The target is a DUF4440 domain-containing protein from Chitinophaga.

Target sequence: MNLTATASSMIIDFHVDIAKWFRADESLSKDQLLQYFSADFHMEGPGGNTMGLSELAAWLPVAQGSRPDIVITIDKLEVFSTFHHTLAYYEEKQEMKDKTTVRRSSAVFRMEDGKLKWWQLKEEWI

Starting nanobody (VHH) sequence, numbered sequentially rather than by an antibody scheme: QVQLVESGGGLVQPGGSLRLSCVDSRSTSLILAINWYRQAPGKERELVAALLLFFEPDYADSVKGRFTISRDNAKNTVYLQMRDLKPEDTAVYYCNLPTFRNPGGGPWGQGTQVTVSS

Predicted starting complex, target first:
């Protein structure tokens, strides 16, 4: 398995999926979105809010349909693998009808039961 | 039943400031999203500010630049800071959490009265 290619695809595919979720595309379930993440997932969002998987799961229904015109673009994606972890840096641009935001993300992935999982995430406004 | 509770309203002169608070009465759950609404006598309730975790806040054009929504996670409280208040801001202010599956929001609390008069 090429872990850098796998992590790159996960990052792109997740942002396609989460954009569908924000647009209320009913072809996705909450469980499909949560499968990207480790049971031990932890993140720090922009502004310093921290959450684990259970809080993310609570957030998803609140966020569903919240941004019906959103377009998400991933840019400056760099991925590095060590023996035990895969690290990624990227920028996420979110465009809505009258607003554009950009955040920089630092992510750590690890192998769990033969599958690569999102383990750590930090996001910052830029 | 869980209900969001508004406070911080009052009587203020034009140009004055107030900070409204919104608290989840159930306690310590992280507030993931809050909308602020207002309703003047004889008018429909209107959205003035919206906060959803991981997004920048949104504001109605009539309050943009004067109102700021923020969150204090240590107190599990969301605030609406209102500056440069005008008589047309006079209303009962409510916080609520509409979702895609409950776009009307509710149940509604009693709200907090803001009165701007000279």
């Amino acid at each position: 398995m090429n872990l850098t290619a796998t992590a790159s695809s996960m990052i792109i595919d997740f942002h396609v999926d989460i954009a569908k979720w924000f647009r209320a595309d009913e072809s996705l379930s909450k469980d499909q979105l949560l499968q990207y993440f480790s049971a031990d997932f932890h993140m720090e969002g922009p502004g310093g809010n921290t959450m684990g998987l259970s809080e993310l799961a609570a957030w998803l229904p609140v966020a569903q349909g919240s941004r019906p015109d959103i377009v998400i673009t991933i840019d400056k994606l760099e991925v590095f693998s060590t023996f035990h972890h895969t690290l990624a840096y990227y920028e996420e641009k979110q465009e809505m009808k009258d607003k554009t935001t950009v955040r920089r993300s630092s992510a750590v992935f690890r192998m769990e039961d033969g599958k690569l999982k999102w383990w750590q995430l930090k996001e910052e406004w830029i | 039943q869980v209900q969001l509770v508004e406070s911080g309203g009052g009587l203020v002169q034009p140009g004055g400031s107030l900070r409204l608070s919104c608290v989840d009465s159930r306690s310590t759950s992280l507030i993931l999203a809050i909308n602020w609404y207002r309703q003047a006598p004889g008018k429909e309730r209107e959205l003035v500010a919206a906060l959803l975790l991981f997004f920048e806040p949104d504001y109605a054009d009539s309050v943009k630049g004067r109102f700021t929504i923020s969150r204090d996670n240590a107190k599990n409280t969301v605030y609406l800071q209102m500056r440069d208040l005008k008589p047309e801001d006079t209303a009962v202010y409510y916080c609520n959490l509409p979702t895609f599956r409950n776009p009307g929001g509710g149940p509604w609390g009693q709200g907090t009265q803001v009165t701007v008069s000279s």

All structures and binding outcomes described here were computed, not measured.

## Candidate 1: binder position 57

Aspartate in place of Pro57, in CDR2, left predicted binding essentially unaffected. The proline backbone had hydrogen-bonded to target Lys99, whereas the aspartate only grazed that lysine, despite its complementary charge. Binder Asp58 also lost its salt bridge to target Arg67, and binder Phe100 its packing on target Ala24. These losses did not register in the outcome. The starting design remained the template, meaning the best design so far, on which each candidate was built.

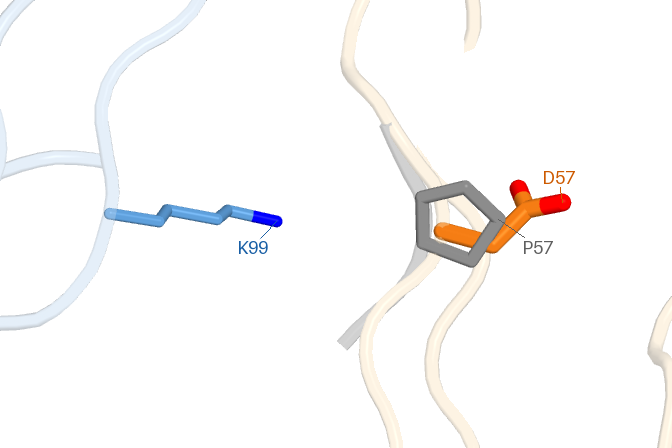
Aspartate in place of Pro57 near target Lys99, with the old side chain in gray, the new one in orange and target residues in blue. Each close-up shows one of several predicted models, with close polar atoms joined by dashes; a bond that most other predictions lack is treated as absent in the text.

## Candidate 2: binder position 58

The binder carrying glycine in place of Asp58, in CDR2, was predicted to underperform the template. The aspartate had formed salt bridges with target Arg67 and Lys99, and without it no reliable pose emerged. Glycine removes the charge and loosens the backbone, and either effect could have been responsible. Asp58 was retained.

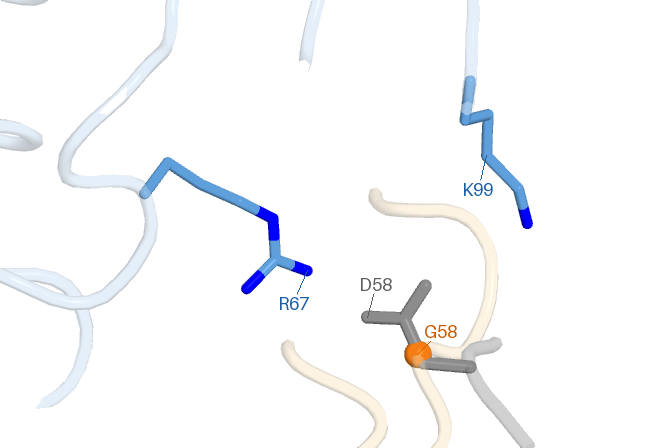
Glycine in place of Asp58, with target Arg67 and Lys99.

## Candidate 3: binder position 97

The predicted affinity conferred by isoleucine in place of Leu97, in CDR3, roughly equalled that of the template. Leucine had only brushed target Val62, and isoleucine made no consistent contact. A swap between similar hydrophobic residues at the edge of the interface apparently mattered little, and the template was unchanged.

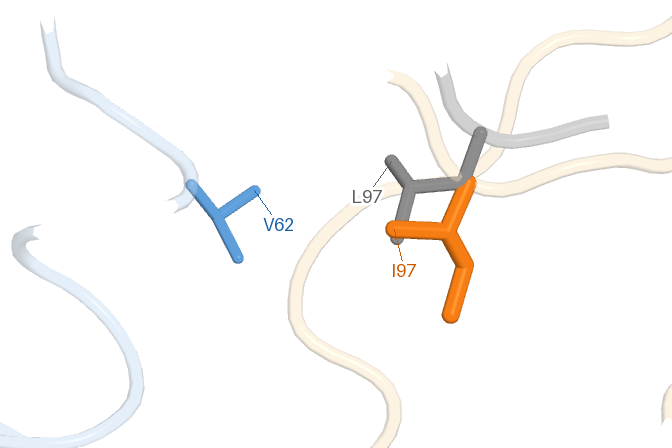
Isoleucine in place of Leu97, with target Val62.

## Candidate 4: binder position 100

With threonine in place of Phe100, in CDR3, the binder underperformed the template in the prediction. The phenyl ring had rested against target Ala24 and Gln64, while the mutant could not be placed with confidence. A short, polar side chain may have been unable to cover that surface in this pose. The mutation was discarded.

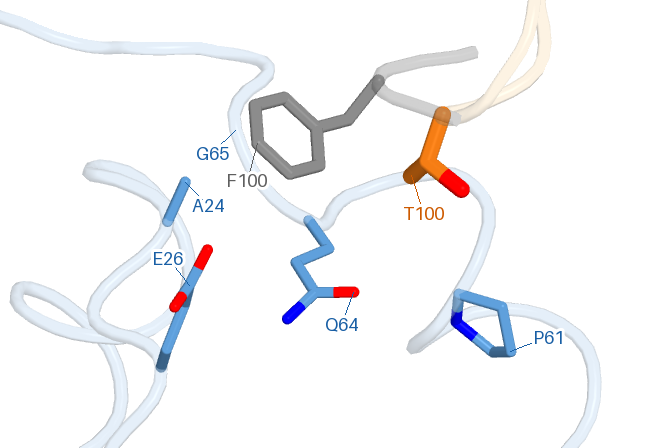
Threonine in place of Phe100, with target Ala24, Glu26, Pro61, Gln64 and Gly65.

## Candidate 5: binder position 56

Relative to the template, proline in place of Glu56, in CDR2, was expected to bind better. Both residues packed against Thr101 and Trp125 on the target's strands, so the contacts did not explain the gain. Proline may have stiffened the loop in a favorable shape, or spared the cost of partly burying a charge. This candidate became the template.

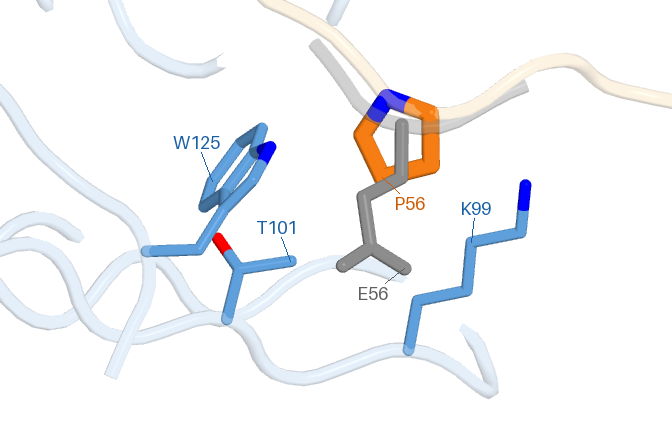
Proline in place of Glu56, with target Lys99, Thr101 and Trp125.

## Candidate 6: binder position 55

Valine in place of Phe55, in CDR2, gave much poorer predicted binding. The phenylalanine had lain against target Phe22, Trp59 and Arg67, and the valine mutant had no dependable pose. Valine is hydrophobic but short and branched next to the backbone, so it probably lacked the reach this site required. The template was kept.

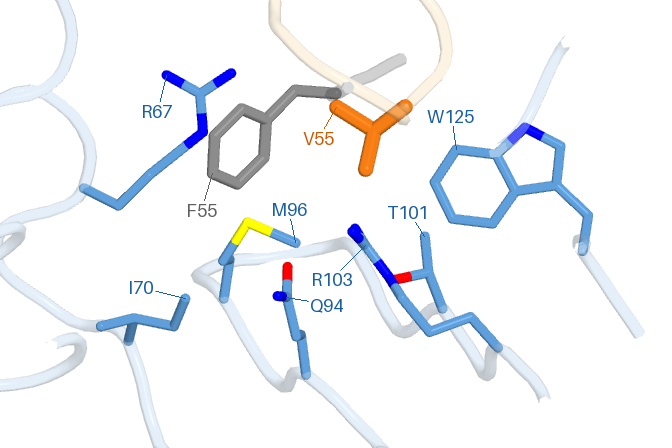
Valine in place of Phe55, overlaid on the earlier design's pose, with target residues including Arg67, Gln94, Arg103 and Trp125.

## Candidate 7: binder position 53

The binder carrying tyrosine in place of Leu53, in CDR2, fell short of the template in modelled binding. Leucine had packed on target Asn49 and hydrogen-bonded through its backbone to target Trp59. Tyrosine preserved these interactions and added packing on target Met51 and Trp59. Binder Leu32, Ala33 and Leu52 also gained contact with target Glu55, Val62 and Trp59, respectively. The broader contact left the decline unexplained, and Leu53 stayed.

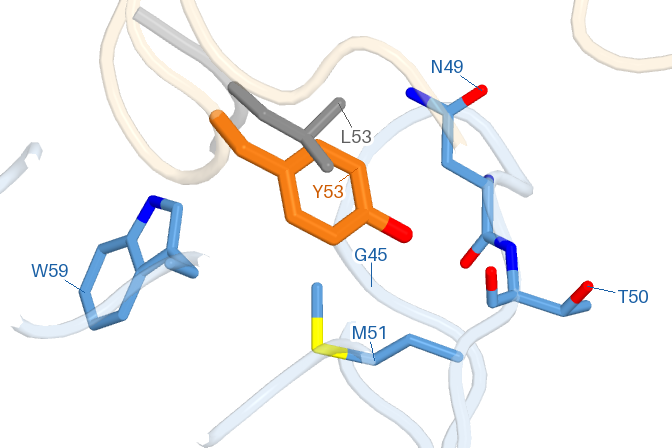
Tyrosine in place of Leu53, with target Gly45, Asn49, Thr50, Met51 and Trp59.

## Candidate 8: binder positions 58 and 100

The predicted affinity conferred by tryptophan in place of Asp58 and methionine in place of Phe100 trailed far behind that of the template. No credible pose was found. The CDR2 mutation removed the charge that had paired with target Arg67 and Lys99, and the CDR3 mutation removed the ring that had lain on target Ala24 and Gln64. Their separate costs could not be resolved, and neither was carried forward.

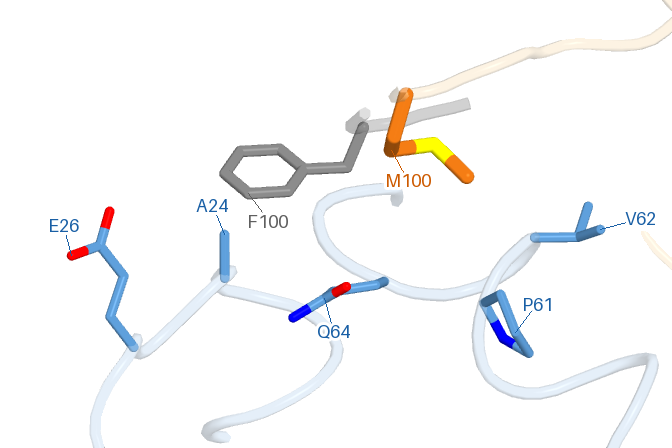
Methionine in place of Phe100, with target Ala24, Glu26, Pro61, Val62 and Gln64.

## Candidate 9: binder position 55

With glutamine in place of Phe55, the binder was predicted to outperform the template by a wide margin. Glutamine kept the packing on target Phe22, gave up that on Trp59, and formed hydrogen bonds with target Arg67 and Gln94. The site thus appeared to reward length, which valine lacked, combined with a polar tip, which phenylalanine lacked.

Neighboring residues adjusted as well. Binder Pro56 lost contact with target Trp125 but gained a backbone hydrogen bond to Arg67. Binder Phe54 exchanged target Trp59 for Asn49, while binder Leu52 settled against Trp59. This candidate became the template.

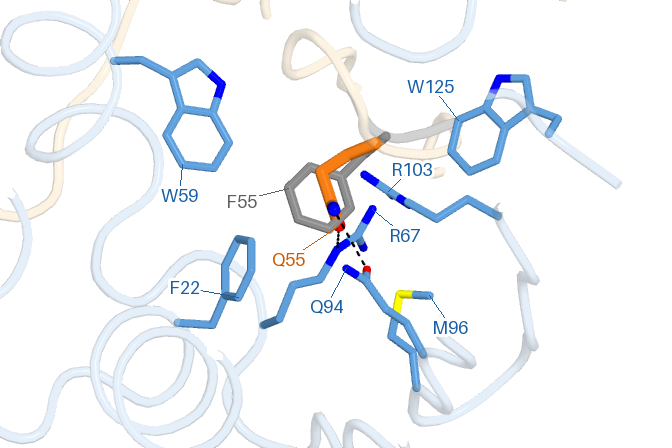
Glutamine in place of Phe55, with target residues including Phe22, Trp59, Arg67 and Gln94.

## Candidate 10: binder position 54

Relative to the template, isoleucine in place of Phe54, in CDR2, was expected to bind far worse. The ring had covered target Met43, Gly45, Pro46, Asn49 and Met51, with its backbone hydrogen-bonded to target Arg103. The mutant adopted a different pose, in which isoleucine met target His42, Met43, Gln120 and Lys122 and its backbone bonded to Gln120. Its shorter, β-branched shape probably could not fill the original site. Phe54 was retained.

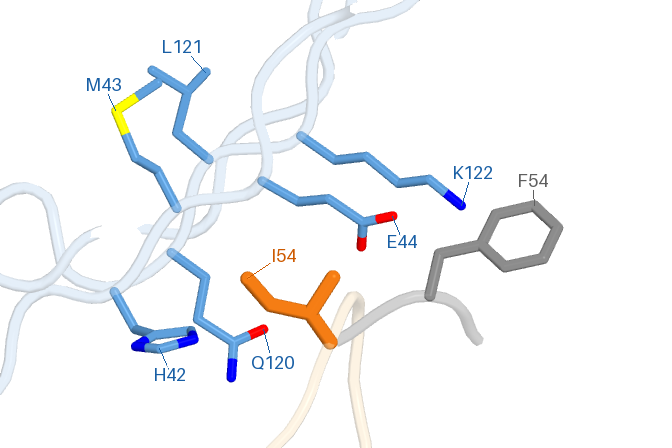
Isoleucine in place of Phe54, with the old binder overlaid on the new pose, near target residues including His42, Met43, Gln120 and Lys122.

## Candidate 11: binder position 100

Tyrosine in place of Phe100 improved predicted binding. The ring still lay against target Ala24 and Gln64, and the residue now also packed on and hydrogen-bonded to target Glu26. A phenolic hydroxyl is a good donor for a carboxylate, which plausibly accounted for the gain in this pose. The mutation entered the template.

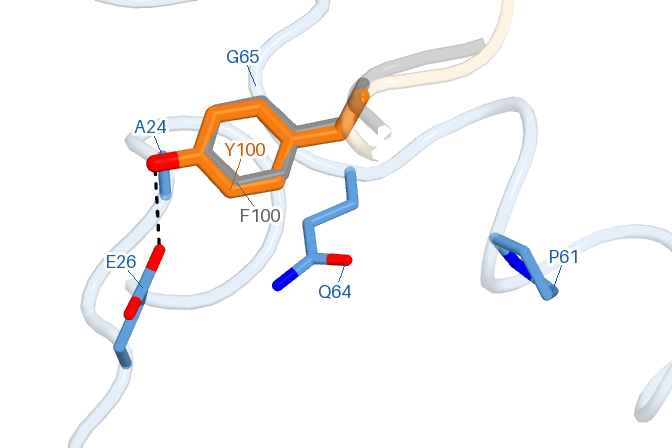
Tyrosine in place of Phe100, with target Ala24, Glu26, Pro61, Gln64 and Gly65.

## Candidate 12: binder position 54

The binder carrying methionine in place of Phe54 approximately matched the template in predicted binding. Methionine kept the packing on target Met43, Pro46 and Met51 and the backbone hydrogen bond to Arg103, while trading Gly45 and Asn49 for Trp59. Binder Leu53 additionally reached target Met51. A long, flexible hydrophobic chain could apparently substitute for the ring where isoleucine could not. The template did not change.

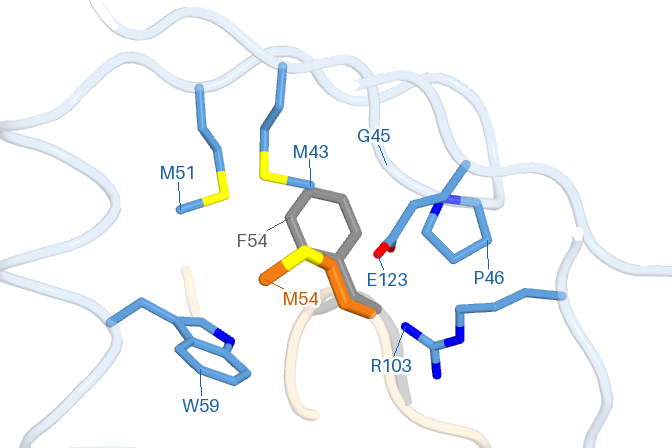
Methionine in place of Phe54, with target residues including Met43, Pro46, Met51, Trp59 and Arg103.

## Candidate 13: binder positions 54 and 55

The predicted affinity conferred by asparagine in place of Phe54 and glycine in place of Gln55 lay far below that of the template. The pose became unreliable. These mutations removed both the hydrophobic cover over target Met43, Pro46 and Met51 and the side chain that had bonded to target Arg67 and Gln94. Either loss might have sufficed, and both mutations were dropped.

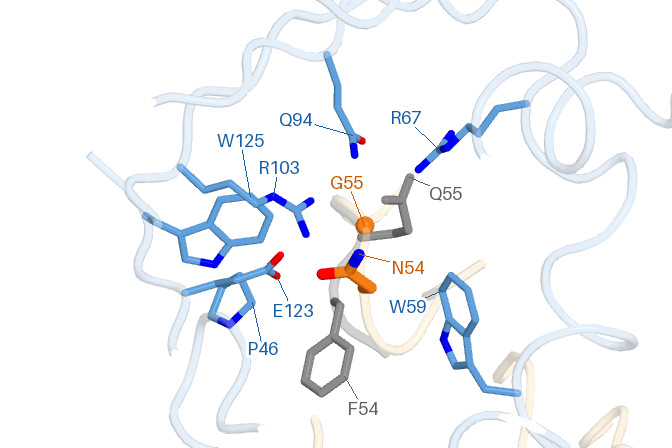
Asparagine in place of Phe54 and glycine in place of Gln55, overlaid on the earlier design's pose, with target residues including Pro46, Trp59, Arg67, Gln94 and Arg103.

## Candidate 14: binder position 53

With phenylalanine in place of Leu53, the binder was computed to underperform the template. The packing on target Asn49 and the backbone hydrogen bond to Trp59 persisted, and binder Ala33 gained contact with target Val62. The contacts again offered no explanation. Since tyrosine had also fared worse, the likelier liability was the aromatic ring rather than the hydroxyl. Leu53 was kept.

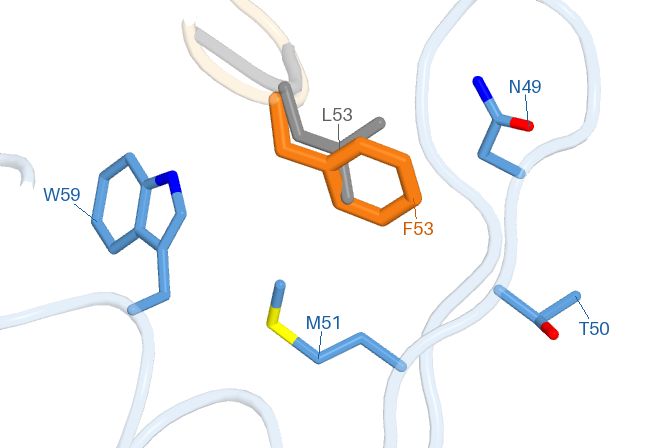
Phenylalanine in place of Leu53, with target Asn49, Thr50, Met51 and Trp59.

## Candidate 15: binder positions 98 and 101

Relative to the template, valine in place of Pro98 together with serine in place of Arg101, both in CDR3, was expected to bind better. Proline had made no lasting contact, and valine only skimmed target Val62. Arginine had grazed target Glu26, and serine had no stable partner.

The larger changes occurred elsewhere. In CDR1, binder Leu30 and Leu32 gained packing on target Met51 and Val62, respectively, while binder Leu97 and Thr99 lost contact with Val62. Binder Tyr100 left target Ala24 and now lay along the helical residues Ser54, Glu55 and Ala58. The benefit probably arose indirectly from this rearrangement and could not be assigned to either mutation alone. Both entered the template.

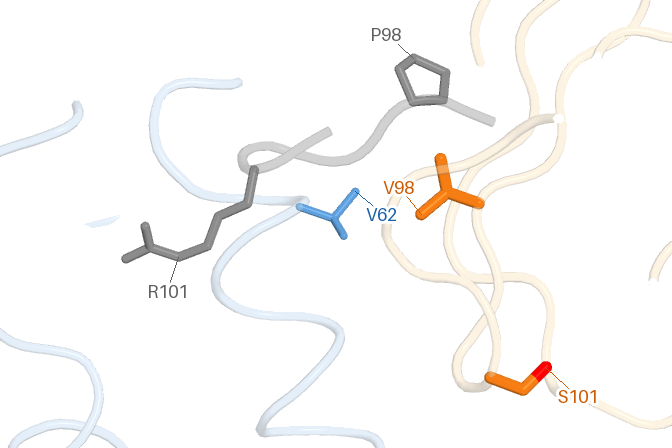
Valine in place of Pro98 and serine in place of Arg101, with the old binder overlaid on the new pose, near target Val62.

## Candidate 16: binder position 100

Leucine in place of Tyr100 gave poorer predicted binding. Tyrosine had spanned target Ser54, Glu55 and Ala58, whereas leucine packed only on Glu55. A branched aliphatic group may have been an awkward match for this partly polar helix surface, although the lost contacts did not establish the cause. The mutation was not adopted.

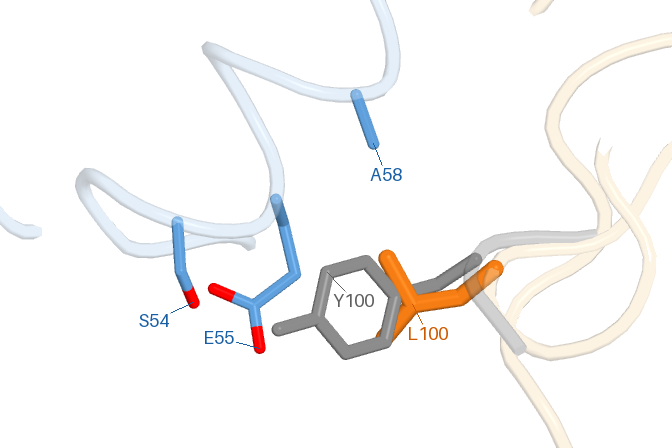
Leucine in place of Tyr100, with target Ser54, Glu55 and Ala58.

## Candidate 17: binder position 52

The binder carrying isoleucine in place of Leu52, in CDR2, was predicted to bind about as well as the template. Leucine had packed on the target's helical Trp59, Val62 and Ala63, and isoleucine retained only Val62. Hydrophobic character seemed to matter more here than exact shape. The template stood.

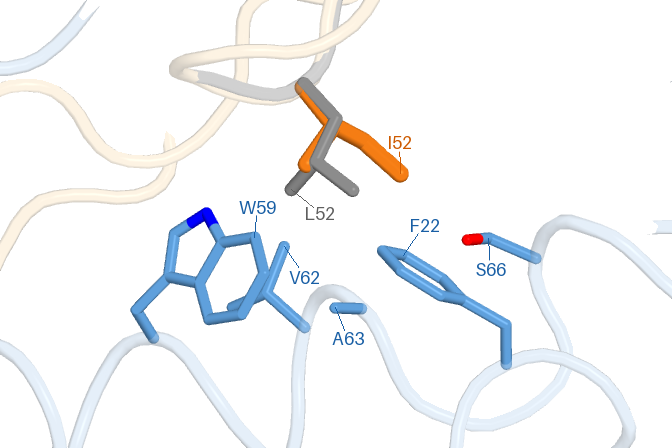
Isoleucine in place of Leu52, with target Phe22, Trp59, Val62, Ala63 and Ser66.

## Candidate 18: binder position 100

The predicted affinity conferred by glycine in place of Tyr100 was about equal to that of the template. The packing on target Ser54, Glu55 and Ala58 shrank to a faint touch on Ala58. Binder Val98 now packed on target Val62, which binder Leu32 no longer did. The ring was therefore apparently dispensable in the rearranged CDR3, perhaps because glycine let the loop adapt. This suggested that leucine's penalty reflected poor fit rather than lost contact alone. Tyr100 was retained.

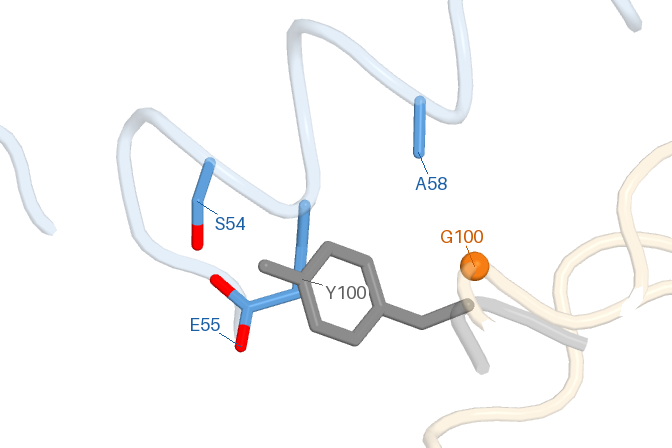
Glycine in place of Tyr100, with target Ser54, Glu55 and Ala58.

## The final design

Candidate 15 was the best overall, with a confidently modelled interface and far better predicted binding than the starting design. It carried glutamine in place of Phe55, proline in place of Glu56, valine in place of Pro98, tyrosine in place of Phe100 and serine in place of Arg101.

Final sequence: QVQLVESGGGLVQPGGSLRLSCVDSRSTSLILAINWYRQAPGKERELVAALLLFQPPDYADSVKGRFTISRDNAKNTVYLQMRDLKPEDTAVYYCNLVTYSNPGGGPWGQGTQVTVSS

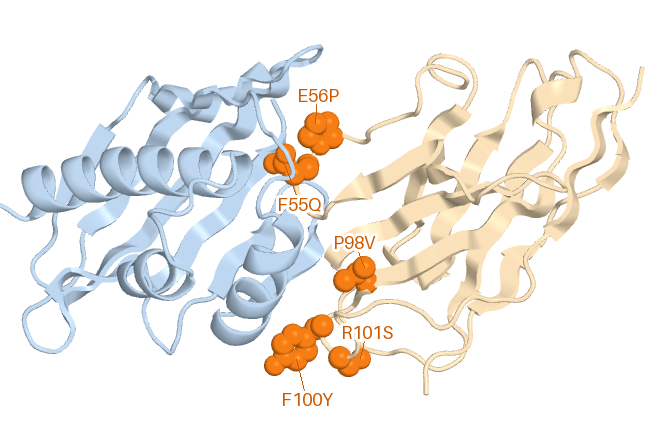
The whole final complex, with the target in pale blue, the binder in pale orange and the side chains that differ from the start as orange spheres.

## What the predictions favored

CDR2 carried the core of the interface. The predictions favored phenylalanine or methionine at binder position 54, over target Met43, Pro46 and Met51, and glutamine at 55, hydrogen-bonding to target Arg67 and Gln94. They also favored proline at 56, against target Thr101, and aspartate at 58, paired with target Arg67 and Lys99. Leucine was preferred at 53, and either leucine or isoleucine served at 52.

Around this core, binder Leu30 and Leu32 covered the target surface from Met51 to Val62, and framework Lys64 formed a salt bridge with target Asp98, although none of them was mutated. In CDR3, the predictions favored Val98 and Ser101 as a pair, with tyrosine or glycine at 100 once that pair was present.

The predictions disfavored short β-branched residues at binder positions 54 and 55, aromatic rings at 53 and removal of the charge at 58. Threonine and leucine at 100 were also disfavored in the templates where they were tried. Additional contact alone was no guide to improvement, and the largest predicted gain came from replacing an aromatic ring with a side chain that could hydrogen-bond to the target's polar groups.